# Swapping side chains on a minibinder against a Planctomycetota cell division inhibitor

The target, a cell division inhibitor from Planctomycetota: MDEMTIERAPGGYRLQAECIVPRPLAEVFDFFSAAANLERITPPLVQFHVVTPQPIVMRQGLLIDYKLRIHGLPIKWQSEITAWEPQRRFVDEQRRGPYKFWRHEHLFEPCDGGTRVIDEVHYGVPGGRLIHWLAVGRDVRRIFAYRQAKLKELFA

The starting minibinder: QNILLTEEELEELLEDFKEIFKDKPEYKKSIEELEKEIEKIKEGSDEEDEEEKEYSIDKKAFLKFMIKNFKKFLALLMAALLIAQ

Folding the sequences together gives this model.
């Protein structure tokens, strides 16, 4: 069954989520290794584009730039791939964006039923606990729930 | 609904917002309003033990304050969550 928790952690919060995708590890990891596939598990709410020229070759040290527009508001985000371990794990971290920090670890483990996909996010919210309670915590849960549901749909 | 914050958490809120908007003069008044709002929250407390003092904040009232003074910032935070997946 899908599990998701959000807990206080030093400087911010830690989200942990996992789900099981009924496909072999190599297939599931290869899905995440192509940047275009990541857009398929992102809610369609925004007009966002990967600005970094295609093709993107995932590797440690890679910087990925994004631009999007929400109700006319232009937004820039830059991530760095800070770890890339094929068939096992990768990490992306905010380098430019609105959070104090954002570090997203992706883990992939074979299991009965296919592949266990584990997300662990450490993040800091400007305004701390008040702003997280007011505006952020609910939306983080919704986004990761959408991600998990979309993964299951795509690999069903 | 209410949340209880410590003085340190109120200070974190103010310092974070001052840093974010330090080079954005269009938010100077909004930061001044945040300072006033924090003082108003501190004045509403009747707690006598300063070492364990906590300040109650109403969700609806503070959300209204944030929409009035920091609407684009709130929208930015939500949009960034959509990208960070």
């Amino acid at each position: 069954m899908d599990e998701m928790t959000i807990e206080r952690a030093p400087g911010g919060y830690r989200l942990q989520a996992e789900c099981i995708v009924p496909r072999p590890l190599a297939e599931v990891f290869d899905f995440f290794s192509a940047a275009a596939n990541l857009e398929r598990i992102t809610p369609p709410l925004v007009q966002f584009h990967v600005v970094t020229p295609q093709p993107i070759v995932m590797r440690q040290g890679l910087l990925i730039d994004y631009k999007l527009r929400i109700h006319g508001l232009p937004i820039k985000w830059q991530s760095e791939i800070t770890a890339w371990e094929p068939q096992r794990r990768f990490v992306d971290e905010q380098r430019r964006g609105p959070y104090k920090f954002w570090r997203h670890e992706h883990l992939f483990e074979p299991c009965d039923g296919g592949t266990r996909v584990i997300d662990e996010v450490h993040y800091g919210v400007p305004g701390g606990r008040l702003i997280h309670w007011l505006a952020v915590g609910r939306d983080v849960r919704r986004i990761f729930a959408y991600r998990q549901a979309k993964l299951k749909e795509l690999f069903a | 609904q209410n949340i209880l914050l410590t003085e340190e958490e109120l200070e974190e809120l103010l310092e974070d917002f001052k840093e974010i908007f330090k080079d954005k003069p269009e938010y100077k008044k909004s930061i001044e309003e945040l300072e006033k709002e924090i003082e108003k929250i501190k004045e509403g407390s009747d707690e006598e033990d300063e070492e364990e003092k906590e300040y109650s904040i109403d969700k609806k009232a503070f959300l209204k304050f944030m929409i009035k003074n920091f609407k684009k910032f709130l929208a930015l935070l939500m949009a960034a969550l959509l990208i960070a997946q």

All structures and outcomes here come from computation, and none was measured in an experiment.

## Design 1: L13→V + L81→S

Swapping L13→V in the binder's first helix and L81→S in its last left the ranking about level with the start. L81 had nestled among the target's Y99, W102, D139, V140 and I143. Serine gave up that packing but hydrogen-bonded to D139, while V13 traded the target's I131 for L130. Gains and losses may have cancelled, and the starting design remained the incumbent.

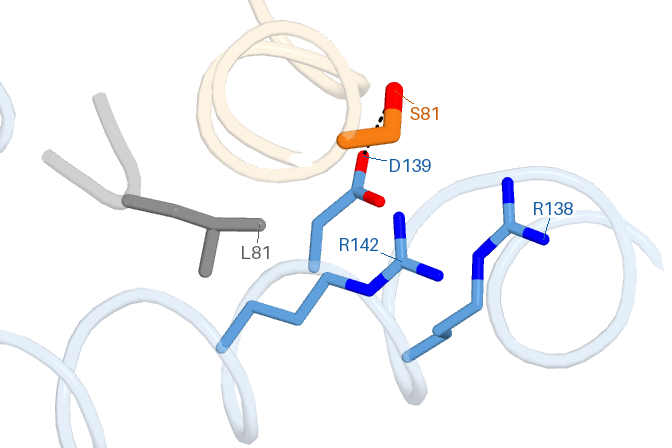
L81→S near R138, D139 and R142, with the old binder laid onto the new pose, the old side chain gray, the new one orange and target residues blue. Throughout, dashed lines are the polar contacts of just the one model drawn; the text follows the consensus of the predictions, so the two can differ.

## Design 2: I3→Y + E9→R + F17→L + L76→K

With I3→Y in the first strand, E9→R and F17→L in the first helix and L76→K in the last, predicted binding was far weaker. E9 had formed a salt bridge with the target's R129, and arginine put like charges together instead. Y3 lost touch with R129, L17 made no lasting contact, and K76 let go of the target's P98. The pose shifted too. Charge repulsion is a plausible culprit, though it was not tested alone.

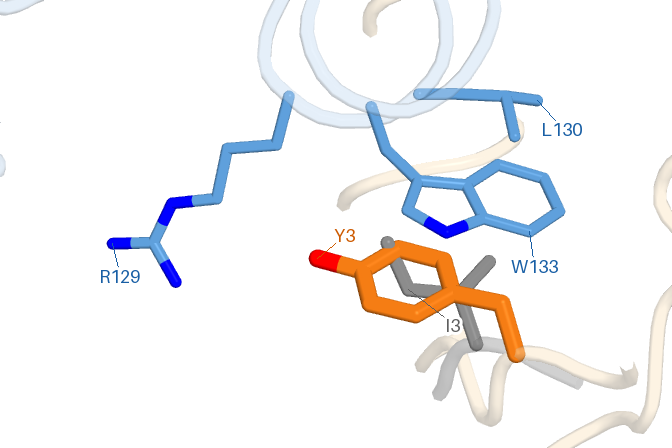
I3→Y beside the target's R129, L130 and W133.

## Design 3: D16→P + L77→E

The calculation strongly disfavored D16→P + L77→E. In the first helix, D16 had made a salt bridge to the target's K100 and a hydrogen bond to its G127 backbone. Proline, which also tends to disrupt helices, made neither. In the last helix, L77 had rested against the target's P98, Y99 and P126, whereas the charged glutamate only grazed V136. Either loss could have been costly.

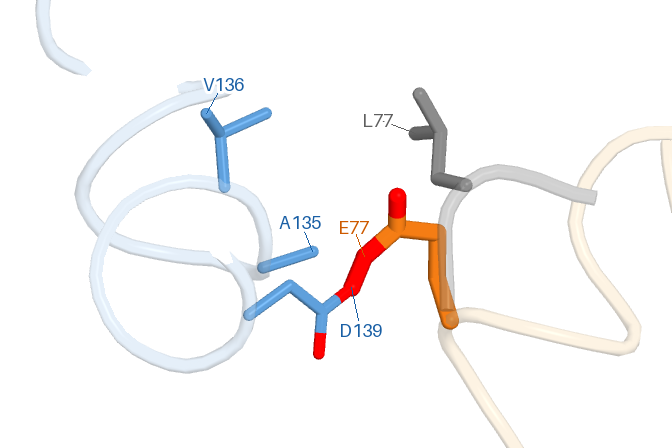
L77→E near the target's A135, V136 and D139, with the old binder laid onto the new pose.

## Design 4: N2→S + L13→V + F62→M + M78→N

The combination N2→S + L13→V + F62→M + M78→N ranked better and became the incumbent. In the last helix, M78 had simply leaned on the target's D139, while asparagine hydrogen-bonded to it. An amide suits a carboxylate neighbor, so this may have helped, but no swap can be credited individually. M62 kept the phenylalanine's contacts with the target's L130 and L134, V13 again moved from I131 to L130, and position 2 still only brushed W133.

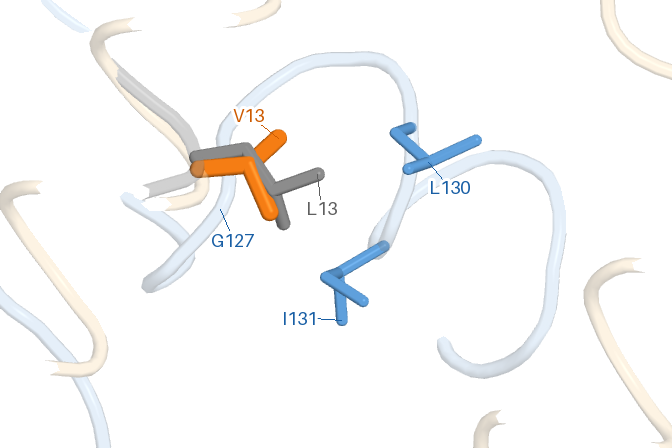
L13→V beside the target's G127, L130 and I131.

## Design 5: E9→W + D16→Q + K59→S + Q85→Y

Next came E9→W + D16→Q + K59→S + Q85→Y, which ranked far worse. The complex could not be placed reliably, so only the old contacts offer clues. The swaps removed the acids that paired with the target's R129 and K100, a lysine lying against its W133, and a terminal glutamine touching its L38 and R147. Losing both salt bridges may have mattered. The incumbent stood.

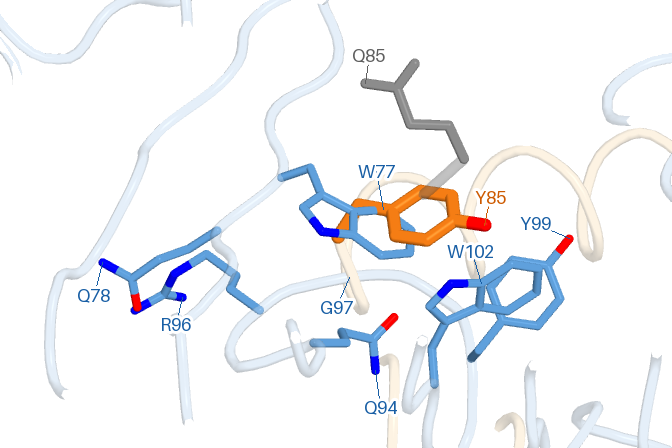
Q85→Y with the variant laid onto the earlier design's pose, near target residues including W77, Q94, Y99 and W102.

## Design 6: A75→I + L82→M

Two swaps in the last helix, A75→I + L82→M, were predicted to improve binding and were carried forward. A75 had made no lasting contact, but the larger isoleucine reached the target's L73. Methionine at 82 settled against the target's L45, where leucine had touched P43, V46 and I143. Added nonpolar contact might explain the gain, which came despite the binder's tail losing hydrogen bonds to the target's H104 and R147.

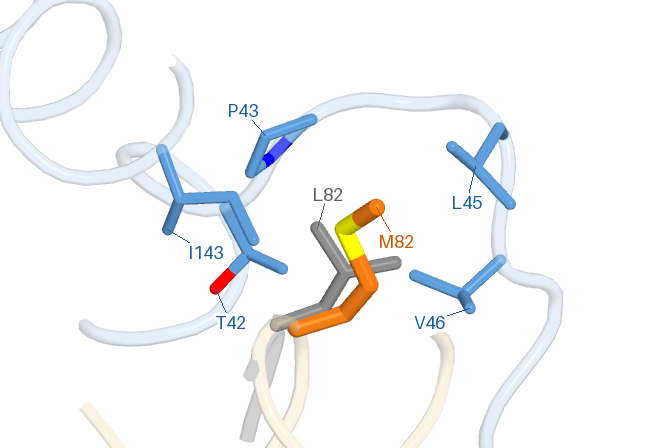
L82→M among the target's T42, P43, L45, V46 and I143.

## Design 7: L81→S

Tried alone on the new incumbent, L81→S ranked worse. Serine hydrogen-bonded to the target's Y99 but no longer reached W102 or I143, and the binder's L77 lost its own hold on Y99. A small polar group seems a poor substitute for leucine in this largely hydrophobic pocket. In design 1, the accompanying swap or the different background may have masked the cost.

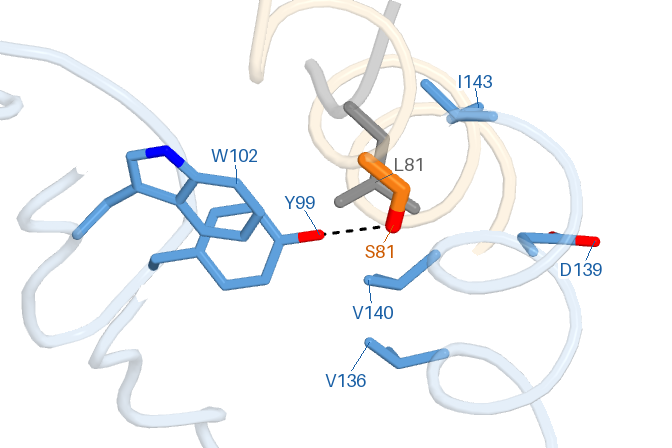
L81→S amid the target's Y99, W102, V136, D139, V140 and I143.

## Design 8: S56→A

S56→A, in the second strand, made no appreciable difference to predicted binding. Neither side chain had a lasting contact with the target, so the hydroxyl apparently contributed little there. The swap was not kept.

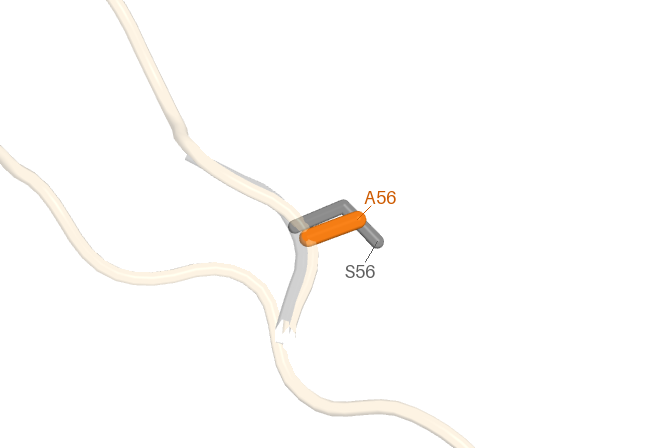
S56→A, with no target residue close enough to draw.

## Design 9: K59→R

The calculation was indifferent to K59→R in the last helix. Lysine had lain against the target's W133. Arginine also reached L134 and hydrogen-bonded to the backbone of both, but its positive charge sat close to the target's R138. Repulsion may have offset the new bonds, and lysine stayed.

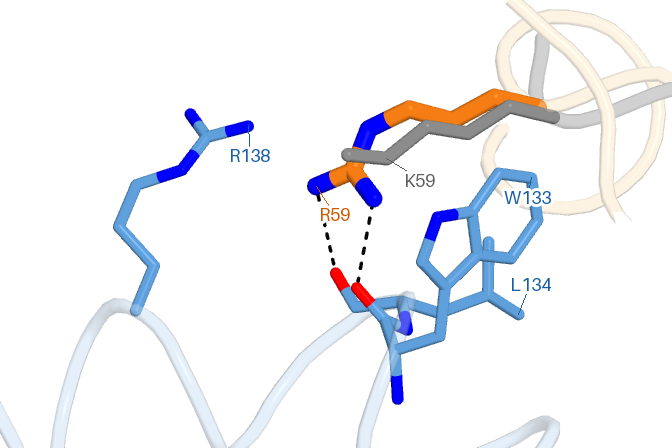
K59→R beside the target's W133, L134 and R138.

## Design 10: N78→M + I83→N

Together, N78→M + I83→N in the last helix were predicted to impair binding. Restoring methionine at 78 removed the hydrogen bond to the target's D139. N83 kept the isoleucine's neighbors, the target's Y66, L68 and W77, and even added F48, but this placed a polar amide among greasy side chains. Both swaps plausibly matched their surroundings less well, though their effects cannot be separated.

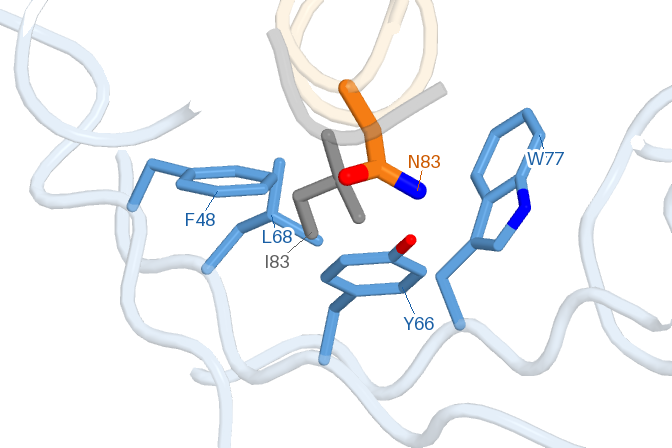
I83→N among the target's F48, Y66, L68 and W77.

## Design 11: E8→D + K59→R

Pairing E8→D with K59→R left the ranking essentially unchanged. Position 8, in the first helix, did not engage the target with either acid. R59 repeated its backbone hydrogen bonds to the target's W133 and L134 and its close approach to R138. Neither swap was adopted.

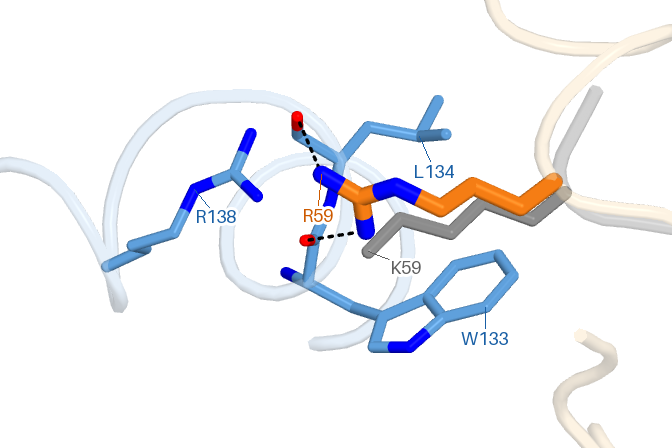
K59→R next to the target's W133, L134 and R138.

## Design 12: L76→A

Predicted binding held steady with L76→A in the last helix. Alanine still touched the target's I75 and P98, as leucine had, suggesting that the extra bulk was dispensable in this background. The incumbent kept its leucine.

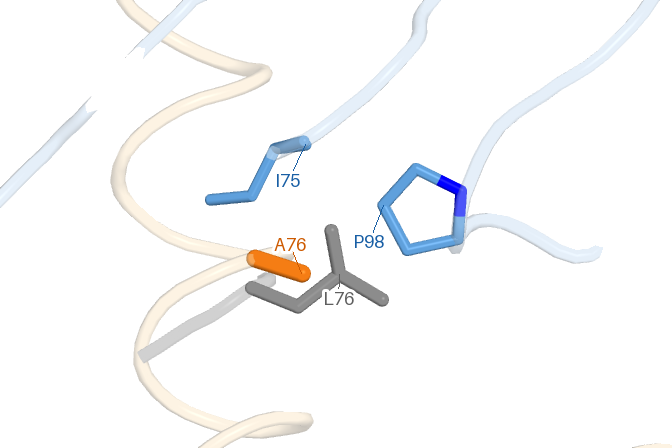
L76→A beside the target's I75 and P98.

## Design 13: A80→Y

A80→Y, also in the last helix, was predicted to boost binding and gave a new incumbent. Alanine had touched the target's W77 and P98. Tyrosine kept both and extended to Q94, Y99 and W102, while the binder's L76 and A79 gained contact with W77. The ring probably filled space that a methyl group had left empty, in an aromatic-rich pocket well suited to it.

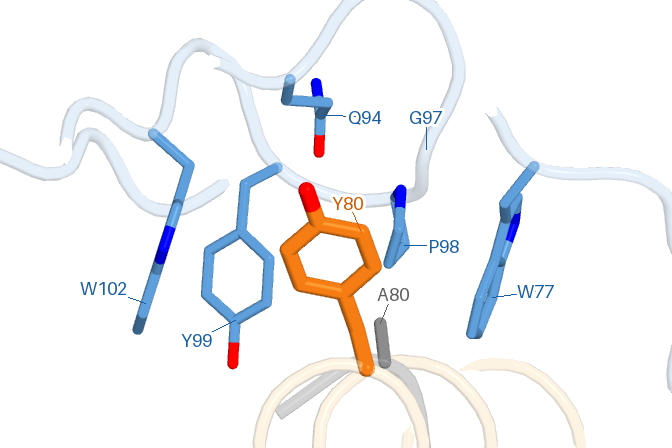
A80→Y among the target's W77, Q94, G97, P98, Y99 and W102.

## Design 14: A79→D

One position earlier, A79→D was disfavored by the calculation and dropped. Both residues lay against the target's W77, so the contacts alone do not explain the decline. A likely reason is the cost of stripping water from a carboxylate in nonpolar surroundings with no positive partner.

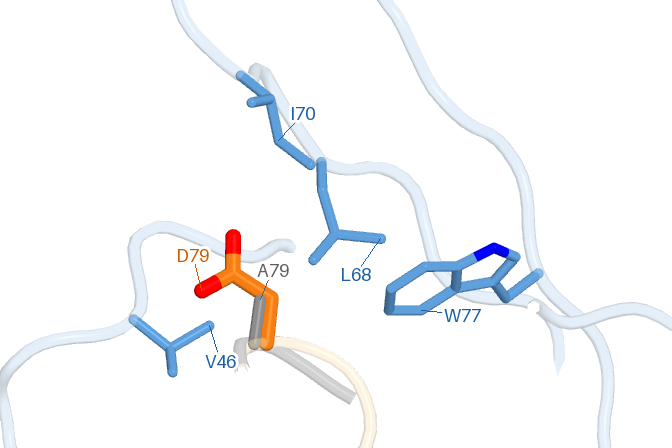
A79→D near the target's V46, L68, I70 and W77.

## Design 15: I57→V + K59→R + A79→D + L81→S

For I57→V + K59→R + A79→D + L81→S, predicted binding was much weaker. In the second strand, valine only skimmed the target's L130, where isoleucine had packed. D79 moved from the target's W77 to I70, S81 lost W102, V140 and I143, and R59 made its familiar backbone bonds. A79→D and L81→S had each ranked worse alone, so their costs probably combined.

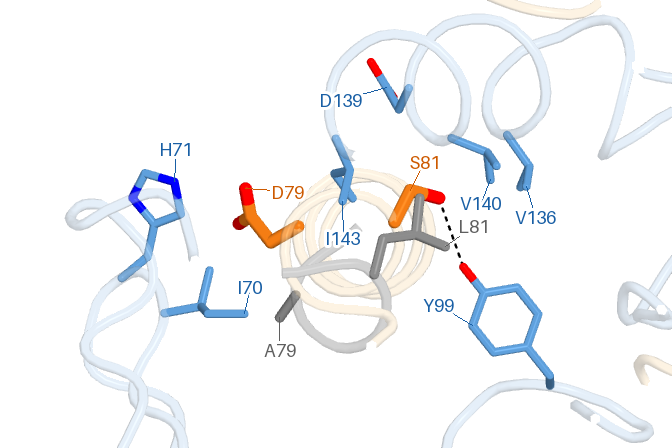
L81→S and A79→D near target residues including I70, Y99, D139, V140 and I143.

## Design 16: Q1→E + L74→V

The design carrying Q1→E + L74→V ranked worse than the incumbent. At the N-terminus, glutamate hydrogen-bonded to the target's W133, which glutamine had only brushed. Position 74, in the last helix, stayed in marginal contact with the target's A135. The binder's K59 drew near the like-charged target R138, and valine is a poorer helix former than leucine, but the contacts give no clear cause.

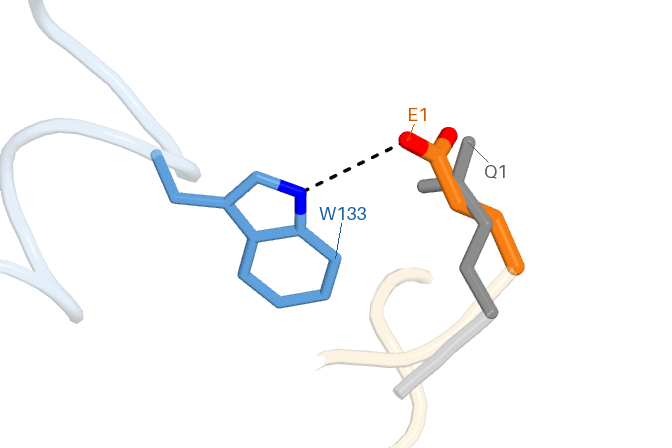
Q1→E beside the target's W133.

## Design 17: E50→G + F65→Y

With E50→G in the third helix and F65→Y in the last, the ranking hardly moved. Neither position made lasting contact with the target before or after, which may be why both swaps were tolerated. The incumbent was retained.

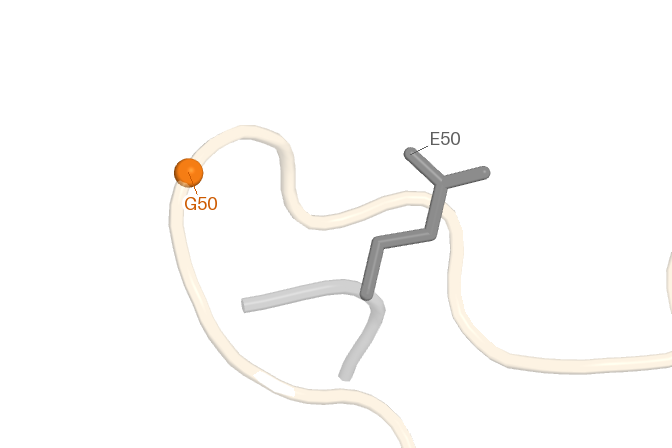
E50→G with the old binder laid onto the new pose and no target residue close enough to draw.

## The final design

Design 13 was the best overall, ranking far better than the start with a confidently predicted interface. It carried N2→S + L13→V + F62→M + A75→I + M78→N + A80→Y + L82→M.

Its sequence: QSILLTEEELEEVLEDFKEIFKDKPEYKKSIEELEKEIEKIKEGSDEEDEEEKEYSIDKKAMLKFMIKNFKKFLILLNAYLMIAQ

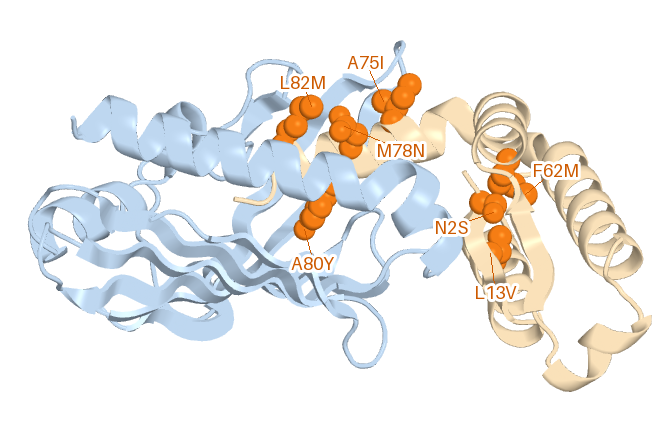
The whole final complex, with the target pale blue, the binder pale orange and side chains that differ from the start as orange spheres.

## What this target wants from a binder

The predictions favor a largely hydrophobic end to the binder's last helix. The clearest evidence is for tyrosine at 80, among the target's W77, Y99 and W102, and for leucine at 81, reaching V140 and I143. Nonpolar residues at 75, 77, 79, 82 and 83 complete this surface, with asparagine at 78 meeting the target's D139. Apart from 79, support for those choices comes from combined swaps.

The modelled interface also relies on acids at binder positions 9, 12 and 16, facing the target's R129 and K100. Nonpolar side chains at 5, 13, 17, 57, 62 and 66 cover the target's L130, I131 and L134.

The calculations argue against aspartate at 79, serine at 81 and, less directly, replacing the acids at 9 and 16 or making 77 and 83 polar. Extra hydrogen bonds did not reliably improve predicted binding, and swaps away from the interface left it about the same.